Student: The target is a transglutaminase from Paenibacillus: MIEIAGVNTGQLNTLGLSELERNVIAAKQKSPVVYRYNSLDDLKFELRMRSNIVNAAKALHDSGVDFAGFDDSRCNERYWIRTDRGGFQLRRGVSPSAAINDIFHNGGQYAFECATAIIIVLYKAIIDTLGESVFDRYFQDLLLWDWNYDRNLRLVSNSNLAEAFLGDILYFRNPDYNPRTPEWQGENVVKLGNDLYYGHGIGITSSQGMITALNGARKHGSKTSAYLSNEVIHPDFDDLQRLQYGRDNRIVAAVPKHRGCGVAARIGAKTYRDPSREA

The starting design is a 67-residue minibinder: MTEFEELLAEAERLYREYSGRITDEDRAQFDNLIAYYKGEYEENGEDKKMVLRFAQSLIYFFYRFIR

Computed backbone of the complex, before any changes:
């Protein structure tokens, strides 16, 4: 169910929404969960973000980007420095939005793994929703490396697959994967449709297509199938929306510069962050 | 200590930290990846690409517990 403060939600289908936006609303209205919004504009912001996530995933799929693990990753060194741990550190003085857009325009110069692809998709969606000026103000000093993301992006997670909507990030597990190829431990995907997903390295396919591809990367003789987990991740849309109105840099400066990378920092990624900036 | 040995020590520390959330499936995965990379290290010594693959395997395994 959808509830909007002071709004009759029985008329949402009359708002001139796209097919994607109508599908998200219909799915949320059918849910036994109550999705509460403080305004119609807050709902519309989420719908725009979800549309832009879906569109960015399709654009990244079509951009010519290659797949690689940390050991063989590549970037356009005009915009990024490839770190000794296989990540891409934004060069000093380079526009963050220009560097993200270069991945979509010059994809053949890039190779990375599926978690990095998800972060690129999310950054592109933020650029396309909030604009380059807002993105460049708040998303400085980017490091593209696995689930590393800027502190101005908050991610929300839950374990309720039944409450996954278009633009959500899901995860296929491959429990018996061959350890020689750690990138096939699982596949991070963007939900594009009812049974349609984008996963970097595999492409755009159904849940069965994802499972079949992952099963091909198991240990020899394995009988343990890959499967779609119940993990669901999406941006904190309200938090992102607030960037349009300005954020107090003193409060943000007290938060660690990067989120989601705590495990990466602990696993011996001693130089994955720019050492000159971490003094 | 070598870079591999540092990663292994940190992996064991993280495993203990998240032990309350480790399922039997997770334990089997962890044991497999550790056994594989220990075997590679013992047989062939430290290799930069192997160390990066080990680090990637650990990051992918532990990411699920940071939500």
């Amino acid at each position: 169910m959808i509830e909007i403060a002071g709004v009759n939600t029985g008329q949402l289908n009359t708002l001139g929404l796209s097919e994607l936006e109508r599908n998200v609303i219909a799915a949320k209205q059918k849910s036994p969960v109550v999705y509460r919004y403080n305004s119609l504009d807050d709902l519309k912001f989420e719908l725009r973000m979800r549309s832009n996530i879906v569109n960015a995933a399709k654009a990244l799929h079509d951009s010519g980007v290659d797949f690689a693990g940390f050991d063989d990753s590549r970037c356009n060194e005009r915009y990024w420095i490839r770190t000794d741990r296989g990540g891409f550190q934004l060069r000093r003085g380079v526009s963050p939005s220009a560097a993200i857009n270069d991945i979509f325009h010059n994809g053949g110069q890039y190779a990375f793994e599926c978690a990095t692809a998800i972060i690129i998709v999310l950054y592109k969606a933020i650029i396309d929703t909030l604009g380059e000026s807002v993105f460049d103000r708040y998303f400085q000093d980017l490091l593209l490396w696995d689930w590393n993301y800027d502190r101005n992006l908050r991610l929300v997670s839950n374990s309720n697959l039944a409450e996954a909507f278009l633009g959500d990030i899901l995860y296929f597990r491959n429990p018996d994967y061959n350890p020689r190829t750690p990138e096939w431990q699982g596949e991070n995907v963007v939900k594009l449709g009812n049974d349609l997903y984008y996963g970097h390295g595999i492409g755009i396919t159904s849940s069965q297509g994802m499972i079949t591809a992952l099963n091909g990367a198991r240990k020899h003789g394995s009988k343990t199938s890959a499967y779609l987990s119940n993990e669901v991740i999406h941006p904190d849309f309200d938090d992102l929306q607030r960037l349009q109105y300005g954020r107090d840099n003193r409060i943000v400066a007290a938060v660690p510069k990067h989120r989601g990378c705590g495990v990466a920092a602990r696993i011996g990624a001693k130089t994955y962050r720019d050492p000159s900036r971490e003094a | 200590m070598t870079e591999f040995e540092e990663l292994l020590a940190e992996a064991e520390r993280l495993y203990r930290e998240y032990s309350g959330r480790i399922t039997d499936e997770d334990r089997a995965q962890f044991d497999n990846l550790i056994a594989y990379y220990k075997g590679e290290y013992e047989e062939n010594g430290e290799d930069k690409k192997m160390v990066l693959r080990f680090a990637q395997s650990l990051i992918y395994f532990f990411y699920r517990f940071i939500r």

Where do they meet?

Tutor: Binder helix 1 lies against target Arg85, Arg266 and Ile267, and helix 2 follows the target from Arg173 to Arg180. Helix 3 crosses target Phe70, Asp71, Trp145, Asp146 and Gln185. All structures and binding effects here are computed, with none measured in a laboratory.

Student: The start is our reference until a variant beats it. Binder Tyr63 rests against target Trp147. Is Y63F a predicted gain, loss or neutral for binding?

Tutor: Neutral, so the reference stays. Phe63 still meets Trp147, suggesting that the ring suffices without the hydroxyl.

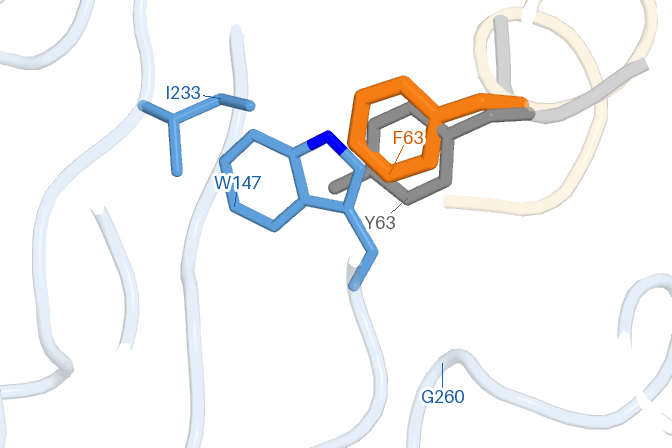
Y63F, with the old side chain in gray, the new one in orange, and target Trp147, Ile233 and Gly260 in blue. In every panel, a dashed line is a polar contact in that particular model; some don't hold up in repeat predictions, and the text doesn't count them.

Student: Binder Lys49 touches target Asp71 and forms a salt bridge with Asp72. Is the K49Y variant predicted to bind less well than the reference?

Tutor: Yes, far less well, and it has no reliable placement on the target. A neutral ring is probably a poor replacement for a positive charge beside two carboxylates.

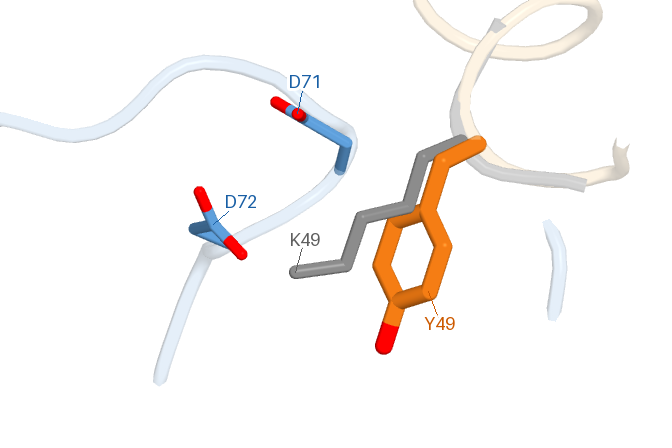
K49Y overlaid on the reference pose, with target Asp71 and Asp72.

Student: Binder Tyr60 hydrogen-bonds to target Glu113 and lies against Asp146, Glu183 and Gln185. Does Y60T sacrifice predicted binding strength?

Tutor: Yes, a great deal, and no dependable complex emerges. Threonine has a hydroxyl too, but is probably too short to reach Glu113 or fill the ring's space.

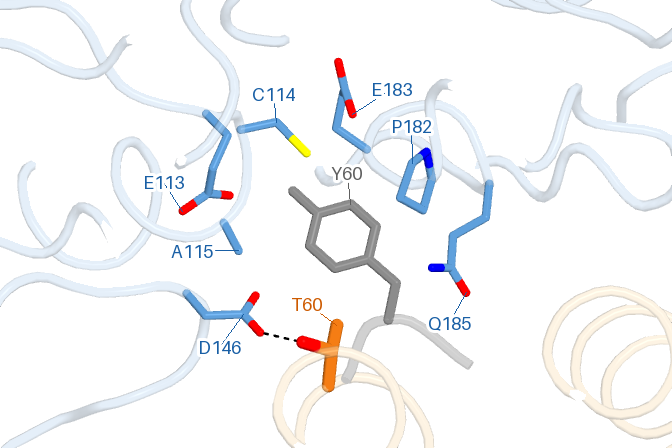
Y60T, with target residues including Glu113, Asp146, Glu183 and Gln185.

Student: On helix 2, binder Asp26 forms a salt bridge with target Arg173. How would you label D26Y for modelled binding: gain, loss or neutral?

Tutor: A large loss, with the binder's position left uncertain. Tyrosine cannot offer the arginine a negative charge, which may explain it.

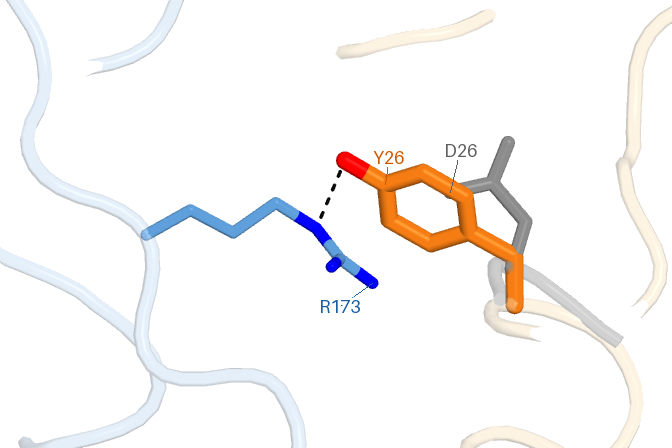
D26Y, with target Arg173.

Student: Binder Ile66 touches target Gly260 and Val263, while binder Tyr63 meets Trp147. Is Y63F+I66L expected to bind less well?

Tutor: No, about as well, so the reference is unchanged. Phe63 touches target Trp147 and Gly260, and Leu66 keeps Val263. This end of helix 3 seems to tolerate similar hydrophobic side chains.

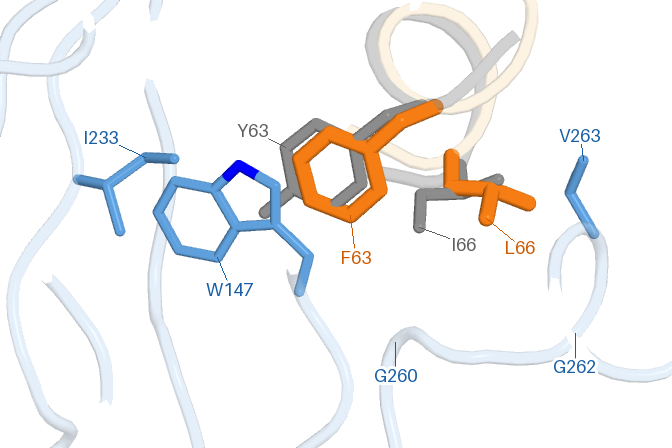
Y63F+I66L, with target residues including Trp147, Gly260 and Val263.

Student: Binder Phe61 hydrogen-bonds to target Gln185 through its own backbone. Does F61S give up computed binding strength?

Tutor: Yes, a lot, and no trustworthy pose remains. Serine has the same backbone, so that bond doesn't explain it. Perhaps the ring supports the binder's own fold.

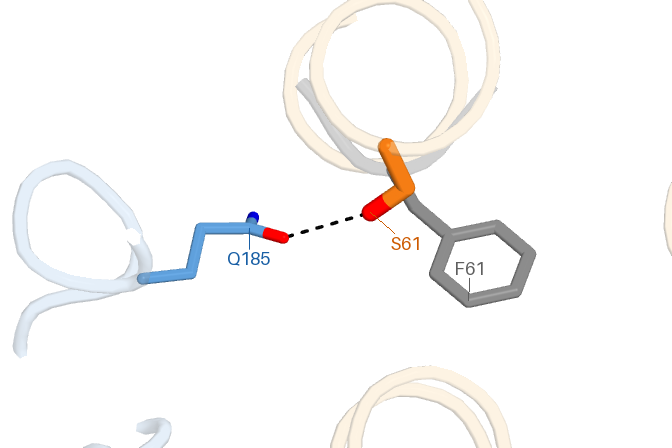
F61S, with target Gln185.

Student: Binder Glu25 pairs with target Arg173, touches Pro175 and hydrogen-bonds to Tyr227. Binder Leu58 only grazes target Ile267. Is E25R+L58S a predicted gain, loss or neutral?

Tutor: A large loss, without a convincing bound arrangement. Arg25 could repel target Arg173, and Ser58 could weaken the binder's hydrophobic packing. Since they change together, neither can be singled out.

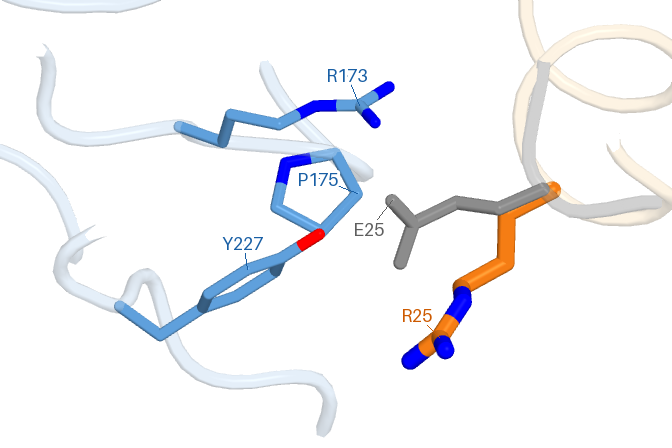
E25R overlaid on the reference pose, with target Arg173, Pro175 and Tyr227.

Student: R13Y+Y60S replaces binder Arg13, which just brushes target Arg266, and binder Tyr60, the partner of target Glu113. Is it predicted to bind less well?

Tutor: Yes, far less well. Tyr13 finds no lasting contact, Ser60 touches only target Gln185, and binder Glu25 loses its salt bridge to Arg173. Together with Y60T, this suggests that small polar residues cannot replace the tyrosine, although R13Y may contribute.

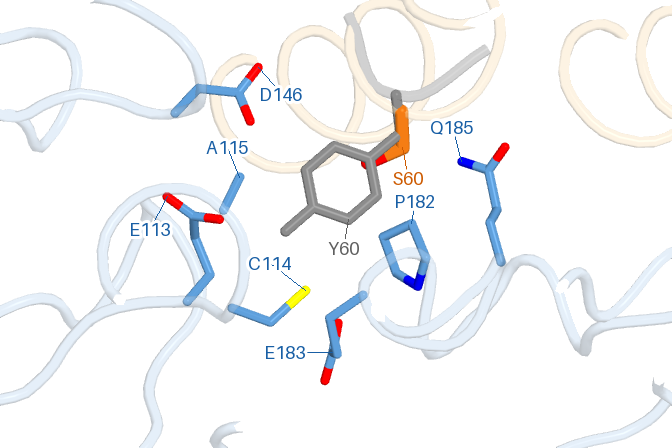
Y60S, with target residues including Glu113, Asp146, Glu183 and Gln185.

Student: Binder Tyr37 sits against target Pro179 and hydrogen-bonds to its backbone. Does Y37I sacrifice modelled binding strength?

Tutor: Yes, heavily. Ile37 makes no consistent target contact. Binder Gln56 also loses target Pro182, and binder Ser57 its hydrogen bond to target Tyr177. The tyrosine's reach and hydroxyl probably help seat the binder against this loop.

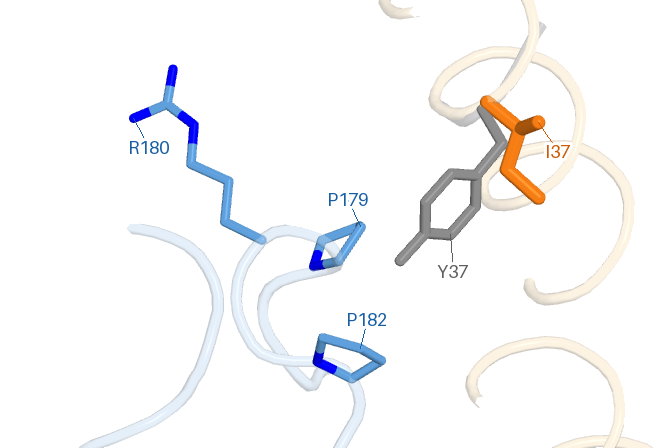
Y37I, with target Pro179, Arg180 and Pro182.

Student: Binder Leu52 nestles among target Phe70, Asp71 and Arg85, and the binder's terminal Arg67 touches target Ser157. Is L52F+R67E a computed gain, loss or neutral?

Tutor: A large loss, and the binder cannot be placed with confidence. Phenylalanine may crowd a space suited to leucine, or the charge reversal may be unfavorable. This variant doesn't separate the two.

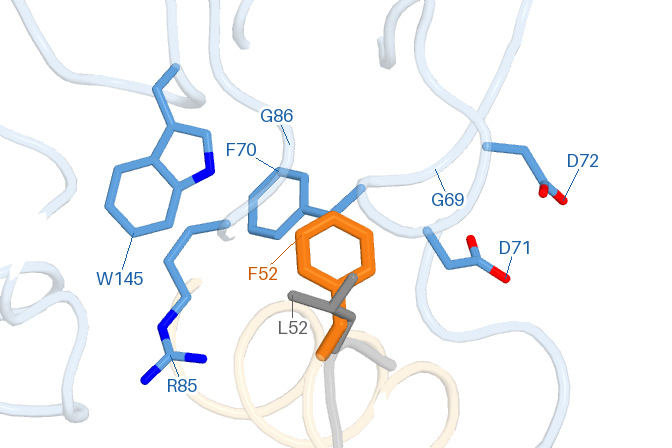
L52F overlaid on the reference pose, with target residues including Phe70, Asp71 and Arg85.

Student: Binder Ile59 contacts target Phe70, Trp145, Asp146, Ala264 and Ile267. Is the I59S variant predicted to bind less well than the reference?

Tutor: No, it is predicted to bind better and becomes the reference. Ser59 hydrogen-bonds to target Asp146. That carboxylate probably prefers a small hydroxyl-bearing neighbor to a bulky hydrocarbon, enough to outweigh the reduced packing.

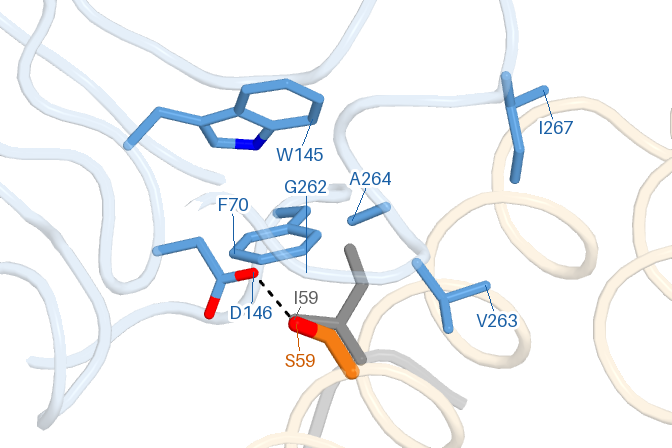
I59S, with target residues including Phe70, Trp145, Asp146, Ala264 and Ile267.

Student: Binder Leu33 makes only glancing contact with target Tyr177 and Pro179. With Ser59 in place, does L33E cost predicted binding strength?

Tutor: No, predicted strength improves, and this variant is the new reference. Glu33 lies against Tyr177 and hydrogen-bonds to it, while binder Glu25 gains packing against target Arg173. The benefit could come from the new bond or from removing a poorly packed leucine.

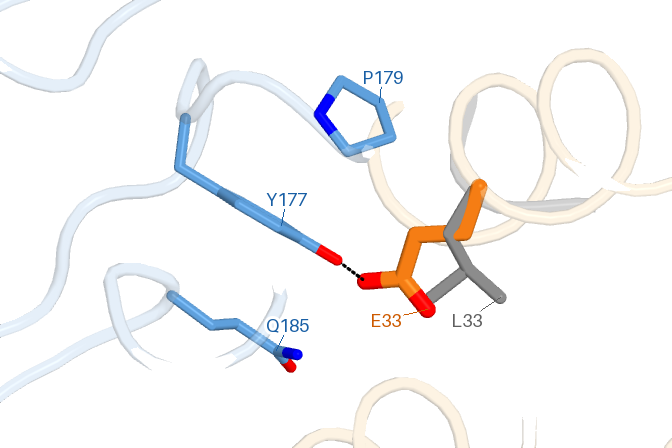
L33E, with target Tyr177, Pro179 and Gln185.

Student: Binder Glu33 and Ser57 both hydrogen-bond to target Tyr177, and Ser57's backbone bonds to target Gln185. Label E33A+S57A as a predicted gain, loss or neutral.

Tutor: Gain, and both alanines join Ser59 in the reference. Both bonds to Tyr177 disappear: Ala33 hardly reaches the target, and Ala57 keeps the backbone bond. Elsewhere, binder Glu3, Leu14 and Gln56 gain packing against target Arg85, Ile267 and Glu183, respectively. The local contacts don't explain the gain. Alanine favors helices and may let the binder settle better, but neither substitution can take the credit alone.

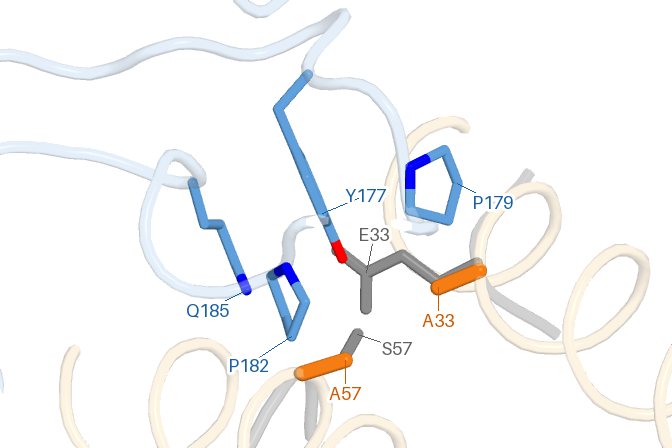
E33A+S57A, with target Tyr177, Pro179, Pro182 and Gln185.

Student: Binder Arg53 leans on target Asp71 and Pro182, forming a salt bridge with the aspartate. Is R53Q expected to bind less well?

Tutor: No, about equally well, and the reference keeps Arg53. Gln53 retains the packing without the salt bridge. Binder Lys49 switches its own bridge from target Asp72 to Asp71, which may compensate.

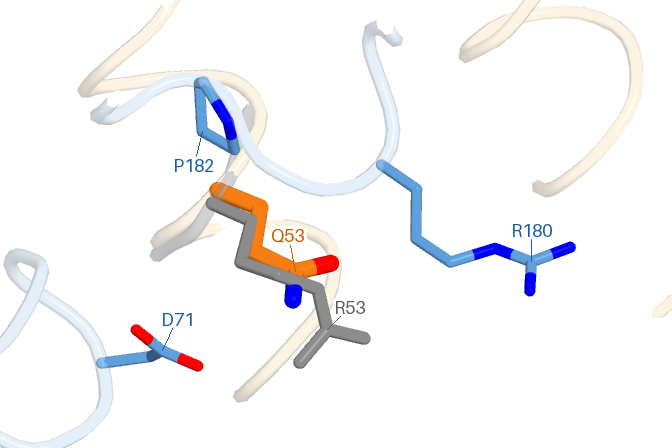
R53Q, with target Asp71, Arg180 and Pro182.

Student: In this reference, binder Leu58 rests on target Ile267, and binder Phe61 has its backbone bond to Gln185. Does L58V+F61Y sacrifice computed binding strength?

Tutor: Yes, so neither substitution is kept. Val58 scarcely reaches Ile267, and Tyr61 touches Gln185 without the backbone bond. Some contacts appear elsewhere, but binder Leu14 also loses target Ile267. Looser packing there or the added hydroxyl at position 61 could be responsible.

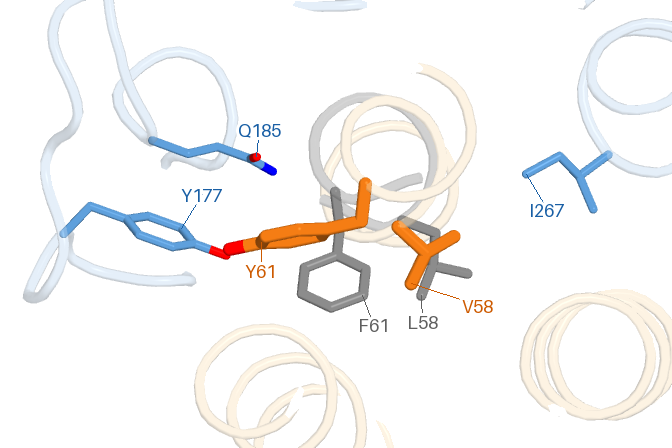
L58V+F61Y, with target Tyr177, Gln185 and Ile267.

Student: Binder Ile66 still touches target Gly260 and Val263. Is I66V a predicted gain, loss or neutral?

Tutor: Neutral, so Ile66 stays. Valine keeps both contacts, suggesting that isoleucine's extra carbon adds little.

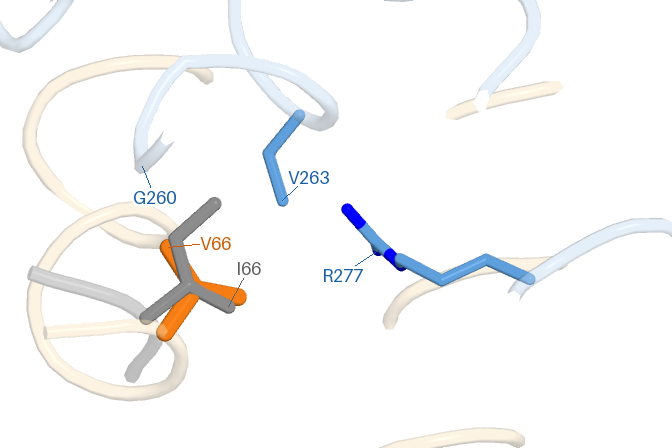
I66V, with target Gly260, Val263 and Arg277.

Student: Which design ranks best overall?

Tutor: The one carrying L33A+S57A+I59S relative to the start. It is predicted to bind far better than the starting design, with a confidently modelled interface: MTEFEELLAEAERLYREYSGRITDEDRAQFDNAIAYYKGEYEENGEDKKMVLRFAQALSYFFYRFIR

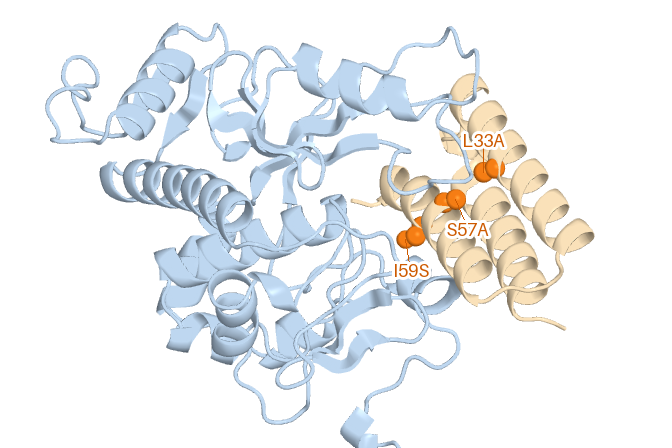
The whole final complex, with the target in pale blue, the binder in pale orange and the side chains that differ from the start as orange spheres.

Student: What does this target want from a binder?

Tutor: On helix 3, the predictions favor a small hydrogen-bond donor at position 59 for target Asp146, tyrosine at 60 reaching target Glu113, and a positive charge at 49 beside target Asp71 and Asp72. They also favor keeping binder Phe61. On helix 2, they favor tyrosine at 37 against target Pro179 and an acidic residue at 26 facing target Arg173.

Paired substitutions give less certain support to glutamate at binder position 25, leucines at 52 and 58, and alanines at 33 and 57. There is room for glutamine at 53, phenylalanine at 63 and other branched hydrophobic residues at 66.

The predictions argue against replacing the binder's rings at 37, 60 or 61 with smaller side chains, trading the charges at 26 or 49 for tyrosine, or placing a bulky hydrophobic residue such as isoleucine at 59.